# Fitting a minibinder to the helices and exposed strand of HypA

This site on HypA, a hydrogenase maturation nickel metallochaperone from Hyphomicrobiales, poses a mixed chemical problem. Its helices intersperse greasy side chains with serines and charged groups, while a neighboring strand offers backbone hydrogen bonds. A binder has to cover the nonpolar surface without leaving buried polar groups unpaired.

All structures and binding effects here are computed estimates that would still need testing at the bench.

Target sequence: MHEASIAMSILRIAVTAMEDQHDAEVDLIRISIGKLKAIEPELLVHSFSALSKGTVCEKARLDYREIPVTVRCRSCEAISEIQRFRFHCAECRGTDLEILTGRELRVEKILAMPVQTRGLSKHVCGSC

Starting minibinder, 94 residues: GEEEIERRIDRRLQRFFRRLSKGVKRRRKKSSDGEIDYDYEIDEEAVDEAMRAFMEFLSNMLKTAKGEQKRKILQILEERYPDVMAALKLLNSQ

Modelled complex:
Amino acid sequence: MHEASIAMSILRIAVTAMEDQHDAEVDLIRISIGKLKAIEPELLVHSFSALSKGTVCEKARLDYREIPVTVRCRSCEAISEIQRFRFHCAECRGTDLEILTGRELRVEKILAMPVQTRGLSKHVCGSC
Amino acid sequence: GEEEIERRIDRRLQRFFRRLSKGVKRRRKKSSDGEIDYDYEIDEEAVDEAMRAFMEFLSNMLKTAKGEQKRKILQILEERYPDVMAALKLLNSQ
């Protein structure tokens, strides 16, 4: 459900962005995903592929980028990357941390390509 | 009738699509050589709630529909909203 819901949201964003672009299809959608979101990339890609059939995104590649968890220690101001949900400062071992990154879920880019014109003709409606 | 069923589905689908398309803010749009730069922040909790609410609506409608009405509902979804139909098939296969 979770990855399917997110995939549907991504699809609707891309479809809406293409409403005014006739004879174009989506080639790539770039997504940034913070590690704290605990999103399964393979399930997200699979869900998107299934949902995108019959849309301008049918051939689109989903390019996801995972963003690590980084924190600032409020005690000593050190900035460090959190590994495997171990939330303590690497310098002073304090636990009073401000999360700087790792909560992202963004659609950052949609690359459109012209519909491939090879074999496209008005007497054969193969792509409309 | 069939027209009433279609109107109810369409109204709830439009609400659902609007909720799915909302991010925190669309900061800018830029077009260059077929590229469209977006900056949509997806509110994960809002998206999950929107999907859950829509699936509950469909479940209730299908549960109370009798055979012919059920087929009409599924036909409308497949003909008018193939992406919604794909979502139903995906969720049923999980």

Each variant is made from, and compared with, the current lead, meaning the best design so far. Initially that is the starting minibinder.

## p.Glu44Tyr

Glu44, in binder helix 2, lies against target His2 and Lys37, hydrogen-bonding to the first and forming a salt bridge with the second. Tyrosine here is predicted to be severely damaging. The variant has no reliable binding pose, so its contacts are unknown. Probably a bulky, neutral ring cannot replace a carboxylate that serves both partners.

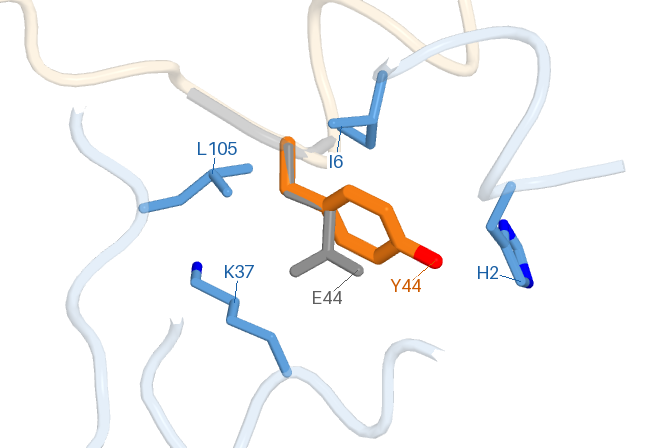
The p.Glu44Tyr change, with the old side chain gray, the new one orange, and target His2, Ile6, Lys37 and Leu105 blue. These views use one predicted model apiece and draw its polar contacts as dashes; the text goes by what most predictions agree on, which may be fewer bonds.

## p.Leu91Met

Binder Leu91, in helix 4, rests against target Met1. Methionine is predicted to be tolerated, without displacing the current lead. Met91 keeps that contact, and binder Leu90 picks up target Ala4. One medium-sized hydrophobic side chain apparently serves as well as another.

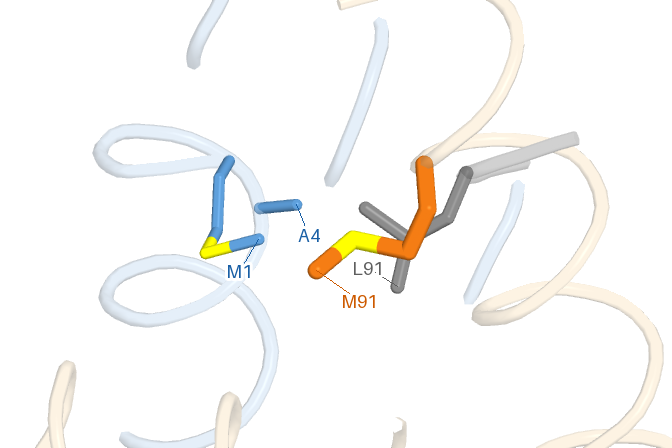
The p.Leu91Met change beside target Met1 and Ala4.

## p.Asp48Ser

Asp48, one turn beyond Glu44 in binder helix 2, touches target His2 and hydrogen-bonds to it. With serine, computed binding goes down, and the complex cannot be modelled with confidence. Serine can still form hydrogen bonds, but it may lack the necessary reach or charge.

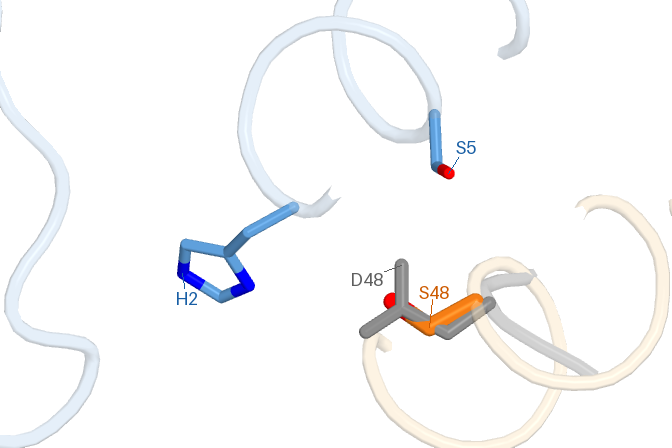
The p.Asp48Ser change with target His2 and Ser5.

## p.Asp48Asn

The same binder aspartate, partner to target His2, now becomes an amide. This change is expected to reduce affinity, and no dependable pose emerges. Asparagine nearly matches aspartate in size, so the two variants together suggest that the negatively charged carboxylate itself matters.

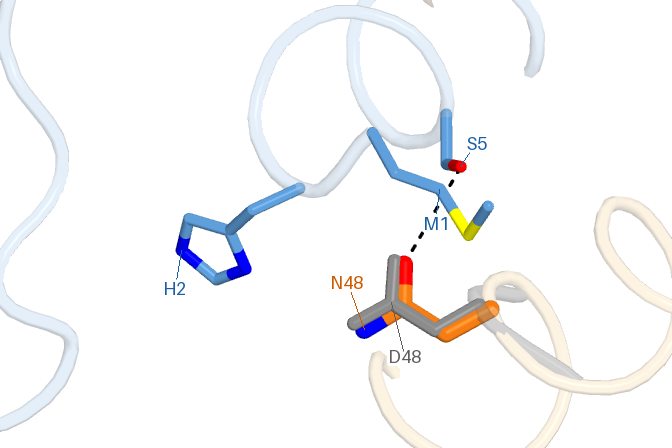
The p.Asp48Asn change near target Met1, His2 and Ser5.

## p.Glu41Gly

Glu41, in binder strand 2, lies along target Arg106 and forms a salt bridge with it. The predicted effect of glycine is strongly negative, and the binder's placement becomes uncertain. Glycine removes the charge pair and may also loosen a strand whose flanking residues, Tyr40 and Ile42, pair with the target backbone. This variant cannot separate those explanations.

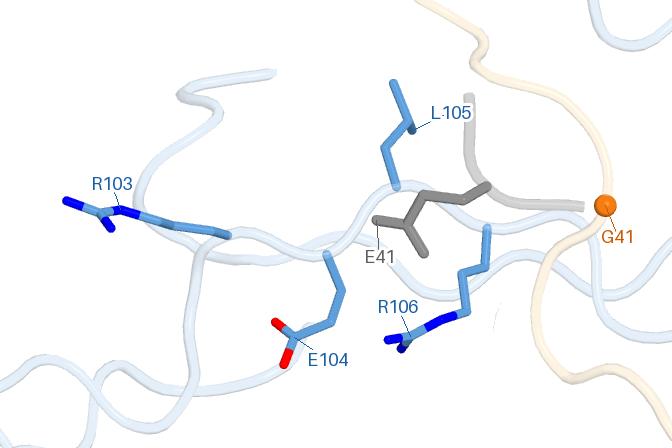
The p.Glu41Gly variant laid onto the earlier design's pose, with target Arg103, Glu104, Leu105 and Arg106.

## p.Leu90Lys

Leu90, in binder helix 4, covers target Ser47, Ala50 and Leu51. Lysine leaves computed binding about level and is not kept. Lys90 has no lasting target contact, and binder Phe16, Asp48 and Ala86 lose their packing against target Met8, His2 and Leu51, respectively. Meanwhile, binder Leu13 and Phe17 reach target Met8, and binder Tyr38 meets target Val107, which may offset the losses.

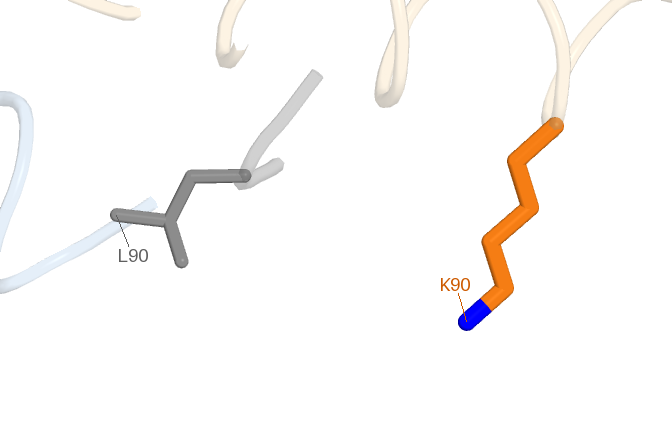
The p.Leu90Lys change, with the old binder laid onto the new pose and no target residue close enough to draw.

## p.Ile36Pro

Ile36, in the binder loop before strand 2, makes a backbone-to-backbone hydrogen bond with target Ile110. Proline is expected to enhance affinity greatly, and this variant becomes the current lead.

Pro36 makes no persistent target contact. Binder Glu35 also loses its salt bridge to target Lys109 and its packing against Lys109 and Leu111. In exchange, binder Lys29 hydrogen-bonds to the backbone of target Glu108, and binder Asp39 settles against target Arg106, though close to the like charge of Glu108. These contacts do not readily explain so large a gain. Proline restricts backbone rotation, so it may hold the loop in a shape that suits the rest of the interface.

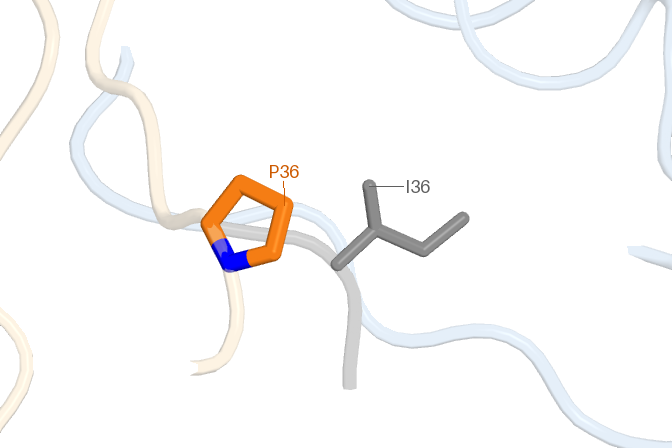
The p.Ile36Pro change, with the old binder superimposed on the new pose and no target residue within drawing range.

## p.Phe17Tyr

Phe17, in binder helix 1, leans on target Arg12. Tyrosine is predicted to be advantageous and joins Pro36 in the current lead. Tyr17 touches the same arginine with no new hydrogen bond, so the contacts leave the gain unexplained. Possibly the more polar ring better suits a charged neighbor.

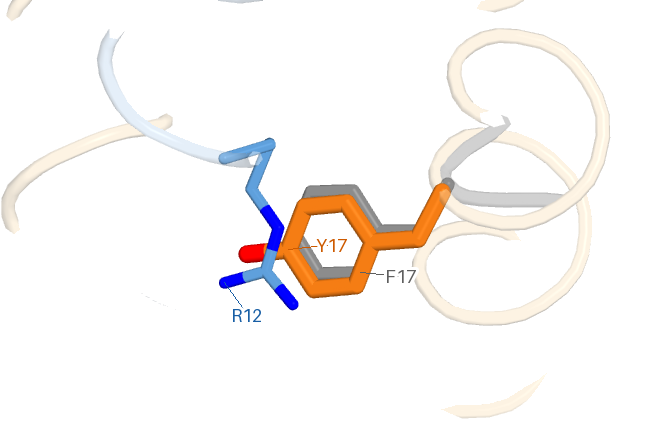
The p.Phe17Tyr change next to target Arg12.

## p.Glu68Ala

Glu68, in binder helix 3, has no regular partner on the target. The predicted effect of alanine is neutral, so glutamate stays. Ala68 makes no lasting contact either, as seems reasonable for an exchange of helix-friendly residues away from the interface.

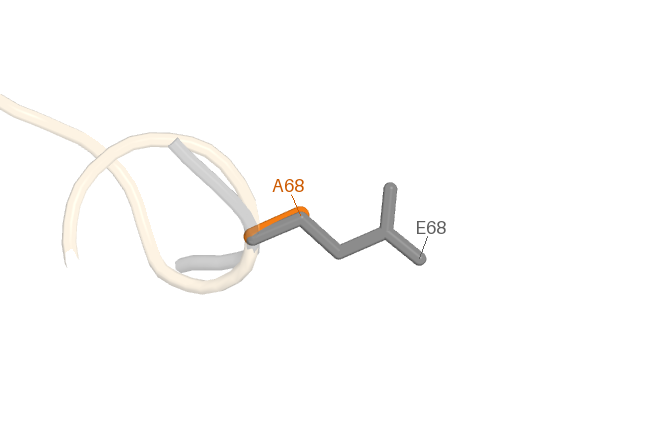
The p.Glu68Ala change, with no target residue near enough to show.

## p.Met51Phe

Met51, in binder helix 2, sits against target Ser5 and Met8. Phenylalanine is predicted to be tolerated but is not carried forward. The ring keeps both contacts and adds target Met1 and Ala4. The wider coverage may be offset by the cost of accommodating a rigid ring.

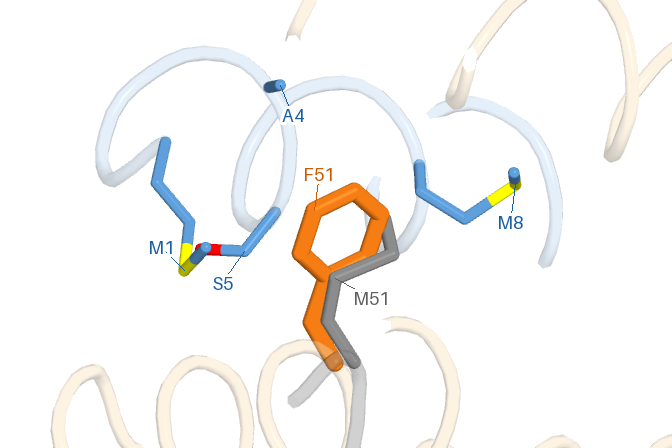
The p.Met51Phe change among target Met1, Ala4, Ser5 and Met8.

## p.Ala87Leu

Ala87, in binder helix 4, only grazes target Met8 and Leu51. With leucine, computed binding goes up, and the change enters the current lead.

Leu87 nestles against target Leu51, while binder Gln94 now touches target Leu43 and hydrogen-bonds to Ser47. Binder Ala86 and Leu90 give up target Leu51 and Ala50, respectively. The longer side chain probably fills a nonpolar gap, and the new contacts at the binder's C-terminus may contribute too.

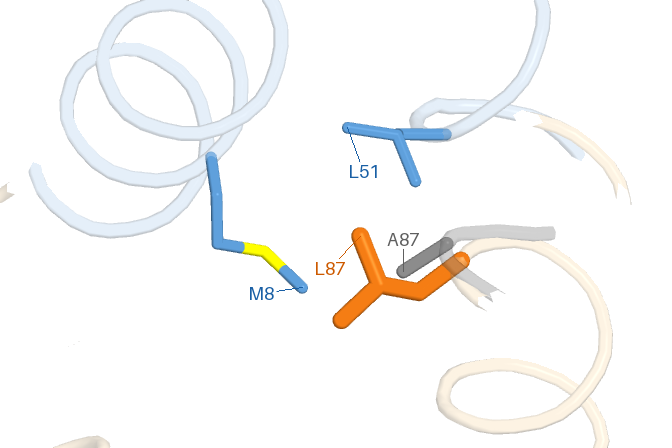
The p.Ala87Leu change with target Met8 and Leu51.

## p.Ser21Asp

Ser21, in binder helix 1, makes no consistent contact with the target. Aspartate is expected to leave affinity essentially unchanged and is not adopted. It does form a salt bridge with target Arg12, but the attraction may only repay the cost of stripping water from the two charges.

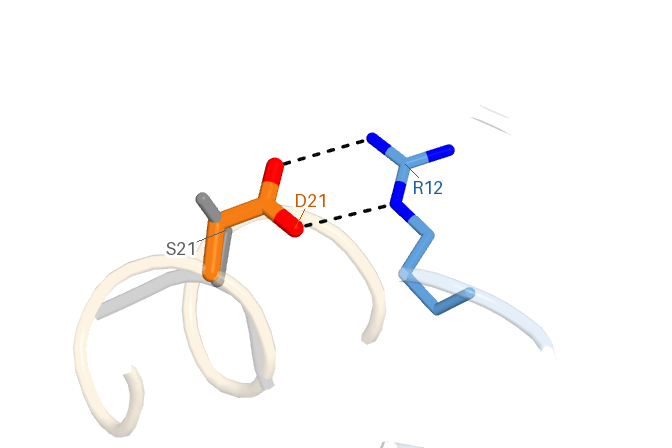
The p.Ser21Asp change alongside target Arg12.

## p.Met51Leu

In the current lead, binder Met51 touches target Met1, Ser5 and Met8. Computed binding holds steady with leucine, so methionine remains. The new side chain trades target Met8 for Ala4 and keeps the other partners. Taken with the phenylalanine variant, this suggests a patch that accepts several hydrophobic shapes.

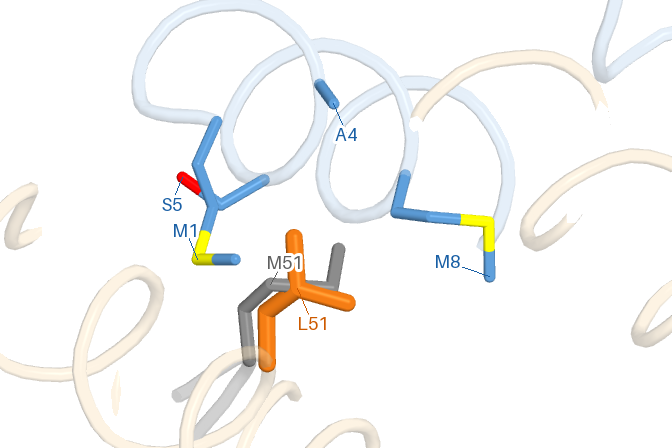
The p.Met51Leu change facing target Met1, Ala4, Ser5 and Met8.

## p.Met55Glu

Met55, further along binder helix 2, has no stable target contact. Glutamate is predicted to be tolerated, and the current lead stands. Glu55 also finds no partner, although binder Leu90 gains target Ala4. The added charge can presumably stay in water.

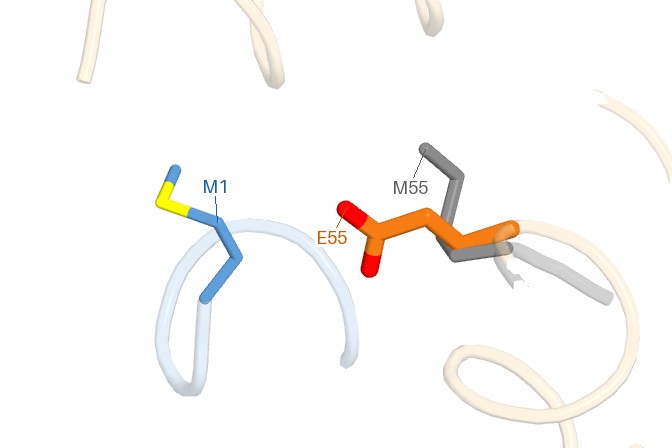
The p.Met55Glu change near target Met1.

## p.Leu90Tyr

Binder Leu90 now rests on target Ser47 and Leu51. The predicted effect of tyrosine is negligible, and leucine is retained. Tyr90 spreads over target Ala4, His46, Ser47 and Ala50 and hydrogen-bonds to Ser47, while binder Gln94 loses its hold on target Leu43 and Ser47. One set of interactions seems simply to replace another.

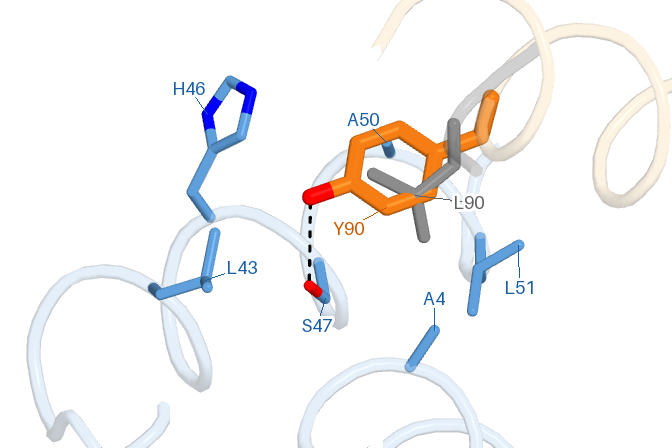
The p.Leu90Tyr change with target Ala4, Leu43, His46, Ser47, Ala50 and Leu51.

## p.Leu91Ala

Binder Leu91, still against target Met1, is trimmed to alanine. Computed binding stays about the same, and the change is not kept. Ala91 still reaches Met1, binder Leu90 regains target Ala50, and binder Val47 loses target Ser9. With methionine also tolerated earlier, side-chain size appears to matter little here.

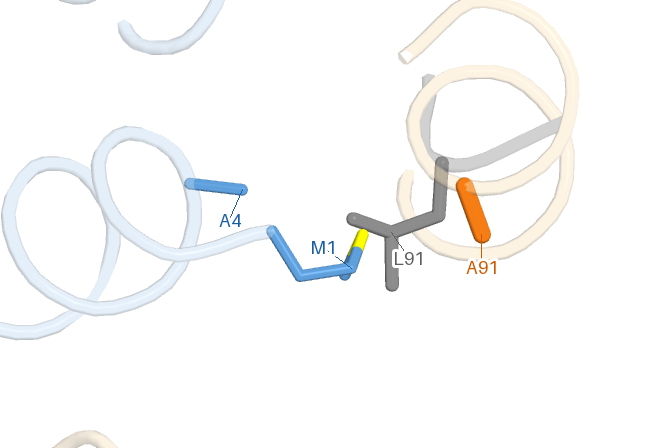
The p.Leu91Ala change beside target Met1 and Ala4.

## The resulting design: p.Phe17Tyr + p.Ile36Pro + p.Ala87Leu

The best design overall carries these three changes. It is predicted to bind far better than the starting minibinder, and its interface is modelled with confidence.

Final sequence: GEEEIERRIDRRLQRFYRRLSKGVKRRRKKSSDGEPDYDYEIDEEAVDEAMRAFMEFLSNMLKTAKGEQKRKILQILEERYPDVMALLKLLNSQ

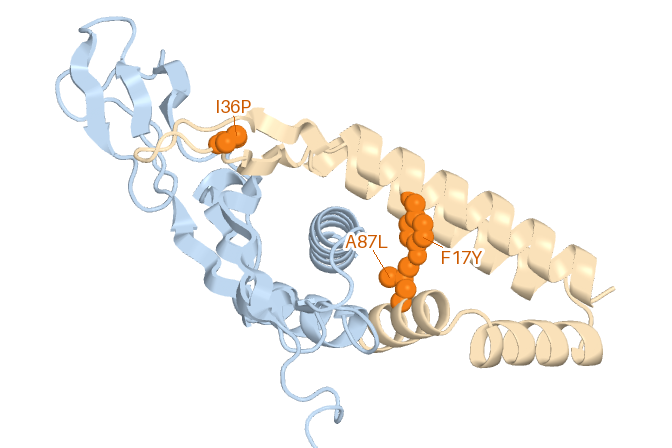
The whole final complex, with the target pale blue, the binder pale orange, and the side chains from p.Phe17Tyr + p.Ile36Pro + p.Ala87Leu as orange spheres.

## What HypA wants from a binder

The predictions favor carboxylates at three binder positions: Glu41 for target Arg106, Glu44 for target His2 and Lys37, and Asp48 for target His2 and Ser5. Every replacement tried at these positions lowers computed binding. Beside Glu41, binder Tyr40 and Ile42 pair with the backbone of target Val107 and Leu105 and cover Ile13, although neither is varied here.

Around that core, the predictions favor proline at binder loop position 36, tyrosine at 17 against target Arg12, and leucine at 87 against target Leu51. Binder positions 51 and 91 accept each nonpolar side chain tried, and 90 accepts even lysine or tyrosine.

The modelled results argue against neutralizing the three acidic anchors or putting glycine at binder position 41. They also caution against choosing a change for its extra contacts alone, since larger rings at binder positions 51 and 90 and a new salt bridge at 21 bring no predicted gain.